Scientist: The target is the protein with UniProt accession Q9YDZ1: MVQGLPGEFEDYLYRVIASLYRYAERLVVVDYPSSPTRRSIDLIVSLPGSRVVLIKAIYDASLISKKEVEELSAVANSLGVSAVIIAERMGREDLLTGVVYDRYGVNMVNLETFENFVSGREEVYVTRYKDIYTVSISSEKLREKRLEKGLSLGHLAYMLKTSRKSIYEYERGVMSPSVEKAEKLVDILGEEILEPIDILTSPRKPVSKRDFDKPEEALVGEKLLELGFKVSHAKRTVVDLVAGRSGEEGVGSRIMIVVKRSREGRERMMSRIMKGVKMGSILSSSLYAVVNREEKSLIKDIDYTKTIVKDVREFINDVSRGRVEENEE

The starting minibinder is: SPEELREAIERIYEAIRIVLEAWELEEQGRLEEAMEKYREAVRILEEVLKELEKVLPRIDSEEERKWVERVIEFLREAIELYLEFVEELEKQLGE

In silico complex, binder last:
């Protein structure tokens, strides 16, 4: 039944938080916007090995739209971090433990699968693809083990009751076997042919920069793109812009920006700033607040050691000269 | 029409790039040239705004109408912002 909006969302999010608390080095709850079905990000976790993951946590993933998921993916890509959806079902279908699903190009798993993966208790090998379940196979190991057993493509195909072409395609990485065929392959060739899926990969979504939310945001975004940043404009989370750029040691610069909105009062702007500081802390990024000169007085009481307040000109001057203030630990 | 909206978007981004050029001129101390660039960007935005205001009453689709209204609001805010840049330069030059 698709009734459980307020209570079920909060209950499930708390279940995910309680579970992940045991494995995360740090965890930040992103509670903006207030509606769970309109948020692109619910949690940010730092896992051992300094892996940061943006998480959408929703019991029934059919209740989130393409816009929320694409924003999750774009933000993660711009910041150089991973994204995942944790859900128990998709409409009428329950998510199976040990299976990776896809929701608009983002990996989706149930909570038990995520726990087993991050704890190291279980690897994940199975993907739901076009209404069938397929198993991740190392093309290289498959060929190696077949040749060690002295089996031709045709002989192995006969044993699996499939075509030579299918075996060839498995060995080239073009196709993945069904669960049934993979079980037979493992019986014949051994478990070494299985290749674990890393569910925490960075998304590869093109960065969108052509949305018209606010002129200051558009100008800032275009300048950051000119400077070589990946930039994402966001509508469904605390910040309005995120930007990321690789550094010399593979650790790059991350910028998070709140832009004062038309008709936004002081209290609402301050609330977004405070929540953005929390998001930035786990990302090792300072928060910039971009406001008009005449509006700076609305936010003069903030703790500027955590937030950098600029008008558009000051911000562009700072980033053009490479003077992005460093986040203090 | 979709083509008219696409052309409007392209012109808006042209104006944004011109503002960035004005910024560079301003950093070089070429304030009069910067001011002229800011004014050029504003003229482009004013032209796009006028065109979209003429098209808005003829749009039947509620979704398309809301999109165009959002672009119009963006244009008004951008024009105001860039005119503030011009006013600041006028203070520096007129004194």
């Amino acid at each position: 039944m698709v009734q459980g909006l307020p209570g079920e969302f909060e209950d499930y999010l708390y279940r995910v938080i309680a579970s992940l608390y045991r494995y995360a080095e740090r965890l930040v709850v992103v509670d903006y916007p207030s509606s769970p079905t309109r948020r692109s990000i619910d949690l940010i976790v730092s896992l051992p090995g300094s892996r940061v993951v943006l998480i959408k946590a929703i019991y029934d993933a059919s209740l989130i739209s393409k816009k929320e998921v694409e924003e999750l993916s774009a933000v993660a890509n711009s910041l150089g971090v991973s994204a995942v959806i944790i859900a128990e079902r998709m409409g009428r279908e329950d998510l199976l433990t040990g299976v990776v699903y896809d929701r608009y190009g983002v990996n989706m798993v149930n909570l038990e699968t995520f726990e087993n993966f991050v704890s190291g208790r279980e690897e994940v090998y199975v993907t739901r693809y076009k209404d069938i379940y397929t198993v991740s196979i190392s093309s290289e190991k498959l060929r190696e083990k077949r040749l060690e057993k002295g089996l031709s493509l045709g002989h192995l195909a006969y044993m699996l009751k499939t075509s030579r072409k299918s075996i060839y395609e498995y060995e080239r990485g073009v196709m993945s076997p069904s669960v049934e065929k993979a079980e037979k392959l493992v019986d014949i060739l051994g478990e070494e042919i299985l290749e674990p899926i890393d569910i925490l990969t960075s998304p590869r979504k093109p960065v969108s920069k052509r949305d018209f939310d606010k002129p200051e945001e558009a100008l800032v975004g275009e300048k950051l793109l000119e400077l070589g940043f990946k930039v994402s404009h966001a509508k469904r989370t605390v910040v309005d812009l995120v930007a990321g750029r690789s550094g010399e040691e593979g650790v790059g610069s991350r910028i998070m920006i709140v832009v004062k909105r038309s008709r936004e009062g002081r209290e609402r702007m301050m609330s977004r700033i405070m929540k953005g500081v929390k998001m930035g802390s786990i990302l090792s990024s300072s928060l910039y607040a971009v406001v008009n000169r005449e509006e700076k007085s609305l936010i003069k009481d903030i703790d500027y050691t955590k937030t950098i307040v600029k008008d558009v000109r000051e911000f562009i001057n700072d980033v053009s000269r490479g003077r992005v203030e460093e986040n203090e630990e | 029409s979709p083509e008219e909206l696409r052309e409007a978007i392209e012109r808006i981004y042209e104006a944004i790039r011109i503002v960035l050029e004005a910024w560079e001129l301003e950093e070089q101390g070429r304030l009069e040239e910067a001011m002229e660039k800011y004014r050029e960007a504003v003229r482009i935005l004013e032209e796009v705004l006028k065109e979209l205001e003429k098209v808005l009453p003829r749009i039947d689709s509620e979704e398309e109408r809301k999109w165009v209204e959002r672009v119009i609001e963006f244009l008004r805010e951008a024009i105001e912002l860039y005119l503030e840049f011009v006013e600041e330069l006028e203070k520096q030059l007129g004194e």

Colleague: All structures and binding effects here are computed, not measured, and may be mistaken.

Scientist: What happens with the binder mutations W23Y and E77V?

Colleague: W23, on helix 1, rests against target R313, I316 and N317. E77, on helix 3, pairs with target K214 and touches P215. The prediction hardly moves, so the start remains the parent. Y23 trades N317 for target L219 and V312, while V77 loses the salt bridge. A gain and a loss may cancel.

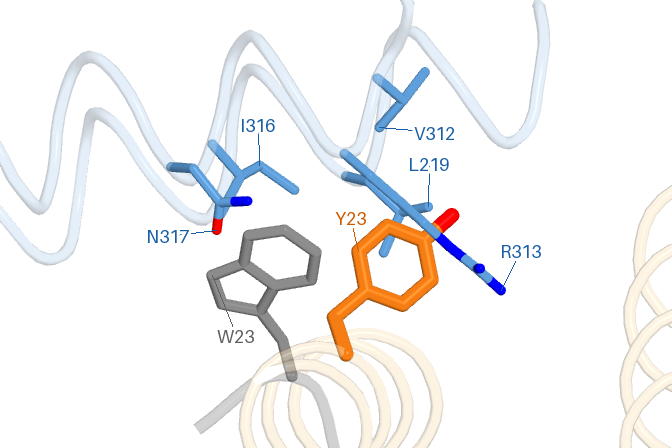
W23Y near target L219, R313 and I316, with the old side chain gray, the new one orange and target residues blue. In every panel, a dashed line is a polar contact in that particular model; the text follows the consensus of the predictions, so the two can differ.

Scientist: And W23Y with E10R and W67A?

Colleague: Binder E10 has no lasting target contact, and W67 only grazes target D211. This design comes out ahead in the prediction and becomes the parent. Y23 hydrogen-bonds to the backbone of target R313, whose side chain gains a salt bridge from binder E88. Both could help, though no single mutation can be credited.

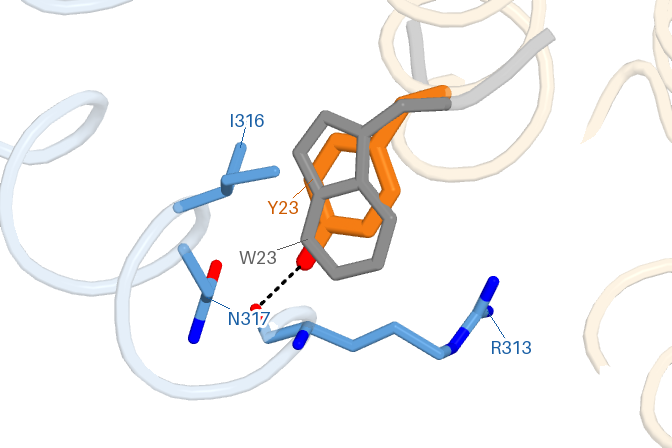
W23Y beside target R313, I316 and N317.

Scientist: What about R10E, I12L and Y23W?

Colleague: Binder R10 makes no steady contact, I12 leans on target F212, and Y23 holds that backbone bond. The modelled interaction gets much weaker, so the parent stays. L12 loses F212 and W23 lacks the bond; either could matter.

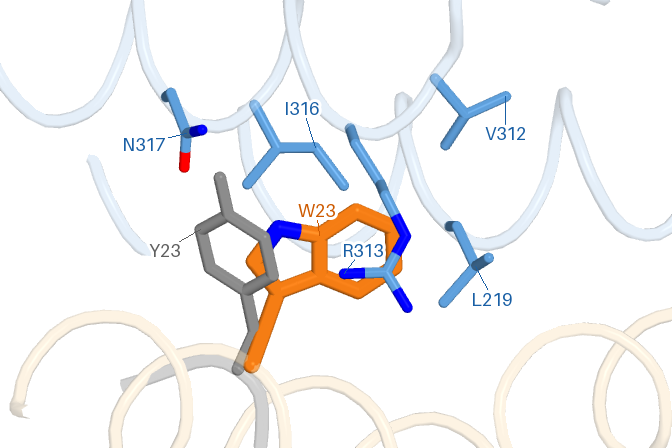
Y23W among target V312, R313 and I316.

Scientist: How do F74A and E88D fare?

Colleague: On helix 3, F74 covers target F212 through P215, plus A218, while E88 pairs with target R313. The variant is far inferior by the score and is dropped. No reliable binding arrangement emerges. Alanine probably leaves a hollow where the ring sat, and the shorter aspartate may miss R313.

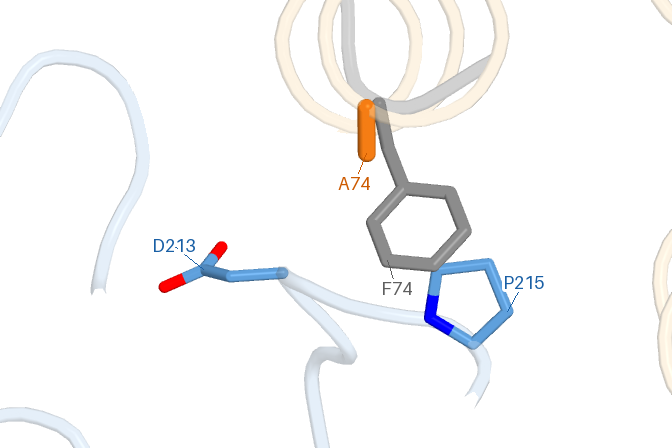
F74A with target D213 and P215, the parent superimposed on the variant.

Scientist: Suppose the round is Y13H and E27W?

Colleague: On helix 1, Y13 lies against target R210, F212 and E222, and E27 pairs with target R321. Together these mutations are expected to hurt badly, and neither is kept. H13 hydrogen-bonds to E222 but leaves F212, while W27 touches R321 without complementing its charge. Both losses plausibly contribute.

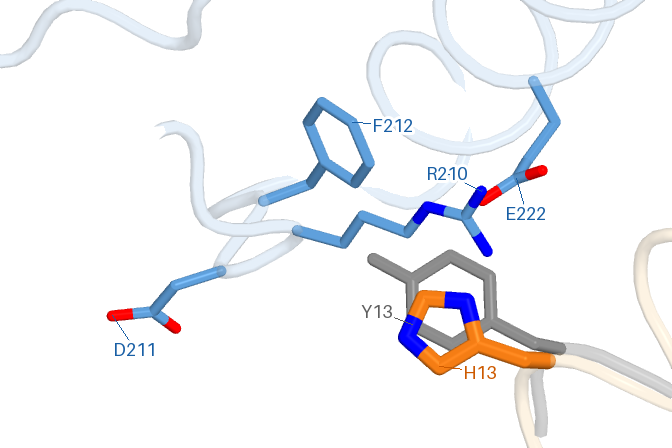
Y13H near target R210, F212 and E222.

Scientist: What do R10E and F85W do?

Colleague: Binder R10 remains unengaged, and F85, on helix 3, meets target L219 and R313. The modelled interaction gets stronger, making this the parent. E10 finds no partner and W85 keeps the same neighbors, perhaps covering them more fully. Binder R17 and Y23 gain polar links to target E222 and N317, respectively, but other links disappear, leaving the cause uncertain.

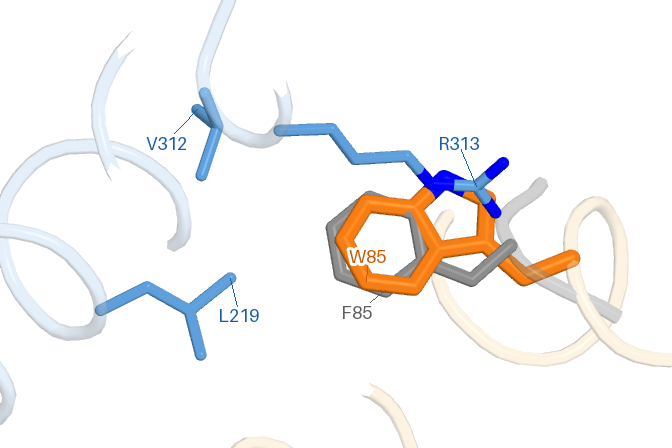
F85W beside target L219, V312 and R313.

Scientist: How about Y23F, K66E and W85Y?

Colleague: Binder Y23 touches target R313 and I316 and hydrogen-bonds to N317. K66 has no regular target partner, and W85 contacts target L219 and R313. The result is about level by the score, so the parent stands. F23 exchanges N317 for target L219 and V312, while Y85 leaves L219. Nonpolar contact may compensate for the missing hydroxyl.

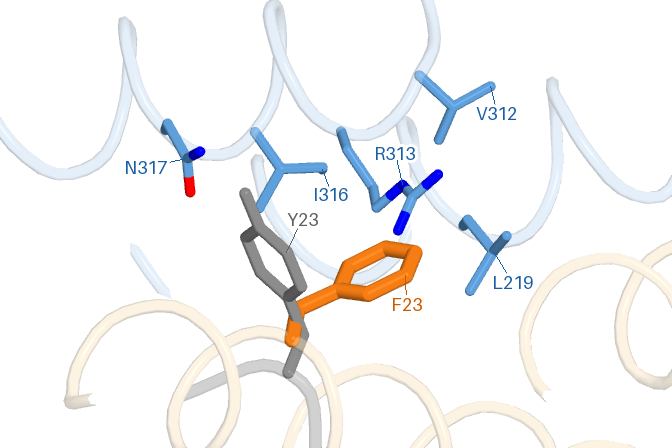
Y23F among target L219, V312, R313, I316 and N317.

Scientist: And Y13E, Y23Q and W85K?

Colleague: These binder rings span the site, from target F212 at Y13 to R313 at Y23 and W85. The variant falls far behind in the prediction and is discarded. Its placement is too uncertain to assign contacts. Flexible polar chains likely cannot replace the rings' broad surfaces, and K85 may repel R313.

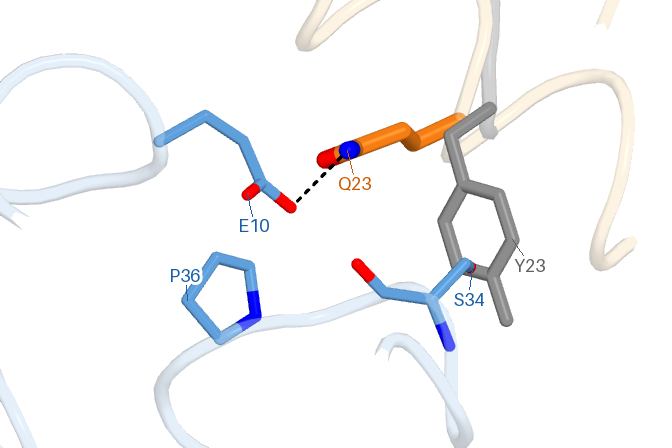
Y23Q with target E10, S34 and P36, the parent superimposed on the variant.

Scientist: What comes of Y23E with R70D?

Colleague: Binder Y23 sits against target R313, I316 and N317, and R70, on helix 3, forms salt bridges with target D211 and D213. Predicted binding is much weaker, so the parent is retained. The binder finds no dependable position. I suspect lost ring packing, repulsion between D70 and the acidic target loop, or both.

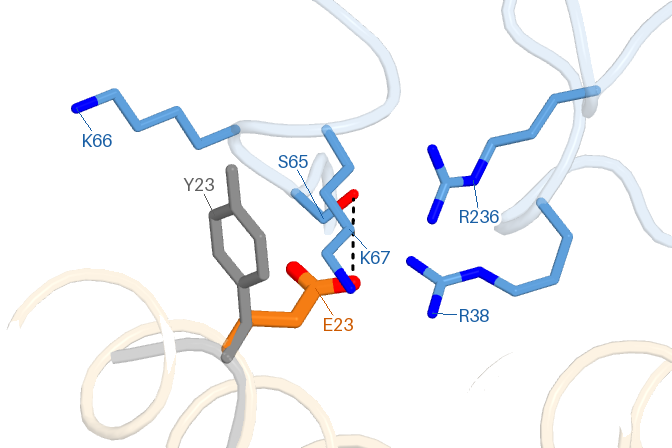
Y23E with target R38, K66 and R236, the parent superimposed on the variant.

Scientist: What about a round of Y23W, W85F and E88M?

Colleague: Binder Y23, W85 and E88 all surround target R313, with E88 supplying a salt bridge. This combination is slightly superior by the score and becomes the parent. W23 loses the bond to target N317, F85 adds target V312, and M88 lies along R313. Nonpolar packing may narrowly outweigh the lost polar links.

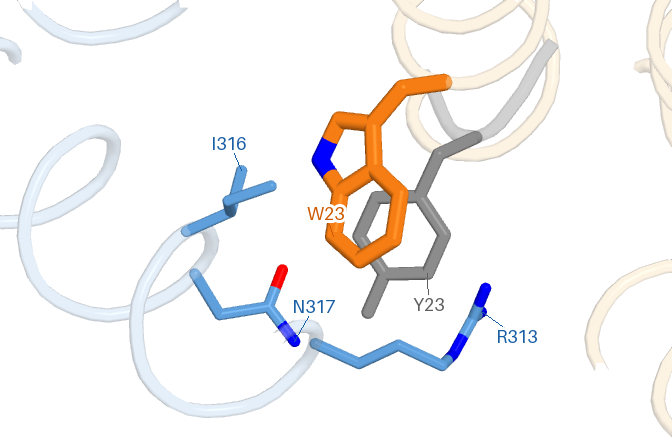
Y23W beside target R313, I316 and N317.

Scientist: And L20N, W23M, E24D and E26M?

Colleague: All are on helix 1. L20 touches target L219, E222 and K223; W23 touches target R313 and I316; E24 sits near the like-charged target E226; and E26 pairs with R313. The set is expected to hurt greatly and is left behind. No trustworthy complex is predicted, possibly because shrinking the hydrophobic face while removing a salt bridge costs too much.

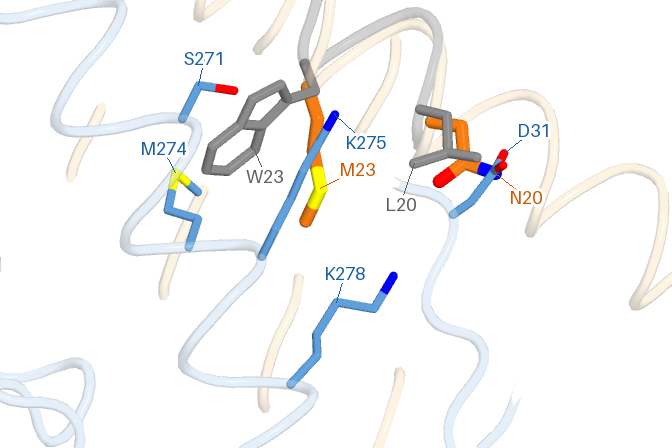
W23M and L20N with target D31, M274 and K275, the parent superimposed on the variant.

Scientist: How do R17M and W23F compare?

Colleague: Binder R17 has no persistent contact in this parent, while W23 rests on target R313 and I316. The modelled interaction is essentially unchanged, and the parent stays. M17 brushes target E222 and F23 adds L219, but binder L20 and F74 lose some contacts, perhaps offsetting that.

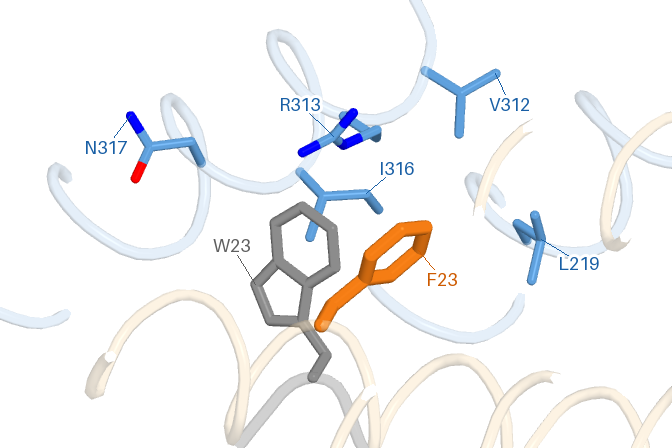
W23F near target L219, R313 and I316.

Scientist: What happens with Y13N, E27Y, A78L and F85I?

Colleague: Binder Y13 contacts target R210, F212 and E222, and E27 skims target N317 and S320. A78 sits on target P215, and F85 on target L219, V312 and R313. The prediction is roughly a tie, so nothing carries forward. However, the binder sits elsewhere, against target Y14, Y21, E25 and R26. The tie therefore doesn't show that the original site tolerates these mutations.

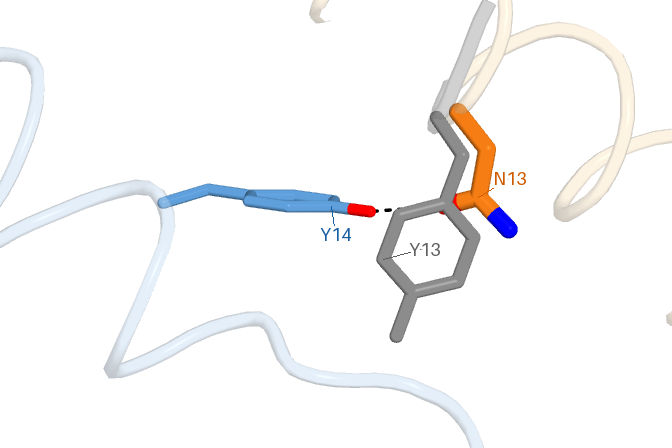
Y13N with target Y14, the parent superimposed on the variant.

Scientist: What about V19I, W23F, L81M and M88E?

Colleague: Binder V19 touches target L219, and L81 touches target P215 and E216. W23 and M88 share target R313, with W23 also on I316. This design comes out slightly ahead in the prediction and becomes the parent. I19 and F23 retain their predecessors' partners, M81 also reaches L219, and E88 bridges target R293 and R313. Closer packing and charge pairing may contribute, although binder F85 loses contacts.

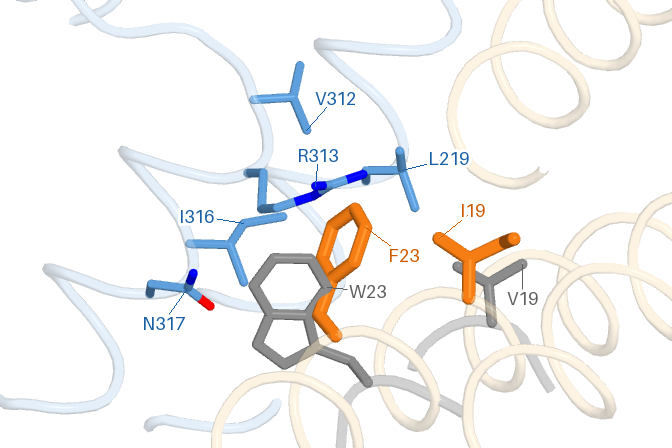
W23F and V19I near target L219, R313 and I316.

Scientist: And R70E with M81L?

Colleague: Binder R70 now has no stable target contact, and M81 touches target P215, E216 and L219. The pair is expected to make little difference, so the parent holds. E70 stays unengaged. L81 loses L219, but binder F23 and Y82 pick it up, which may compensate.

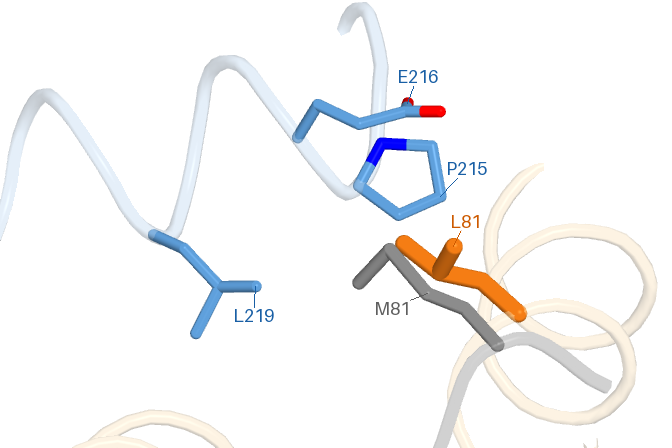
M81L beside target P215, E216 and L219.

Scientist: Which design is best overall?

Colleague: The one carrying V19I, W23F, W67A and L81M. It is far superior to the start by the score, with a confidently predicted interface: SPEELREAIERIYEAIRIILEAFELEEQGRLEEAMEKYREAVRILEEVLKELEKVLPRIDSEEERKAVERVIEFLREAIEMYLEFVEELEKQLGE

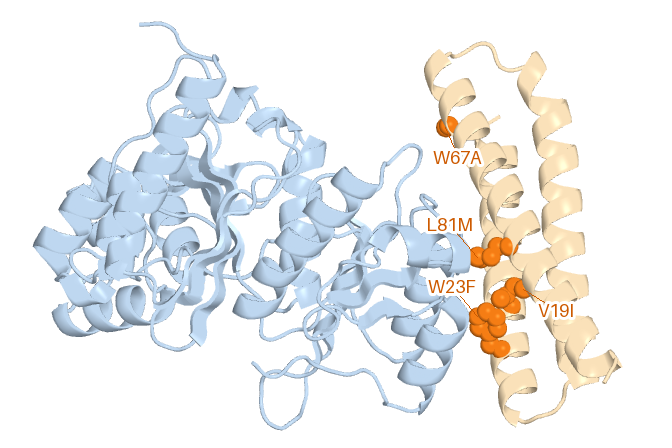
The whole final complex, with the target pale blue, the binder pale orange and side chains that differ from the start as orange spheres.

Scientist: So what does this target want from a binder?

Colleague: The predictions favor a hydrophobic face edged with acids. Binder I9, I12, Y13 and F74 gather around target F212, with small A78 against target P215. Binder I16, I19, L20 and M81 cover target L219, and leucine also seems acceptable at 81. Position 23 favors an aromatic ring against target R313 and I316, with no particular ring clearly best. Binder glutamates 26, 27, 77 and 88 meet target R313, R321, K214 and the R293/R313 pair, respectively, though not every bridge appears essential.

The predictions disfavor combinations that strip the ring from binder position 23 or 74, make position 20 polar, or pull 12 or 13 away from target F212. Those mutations all come with others, so each individual warning remains an inference.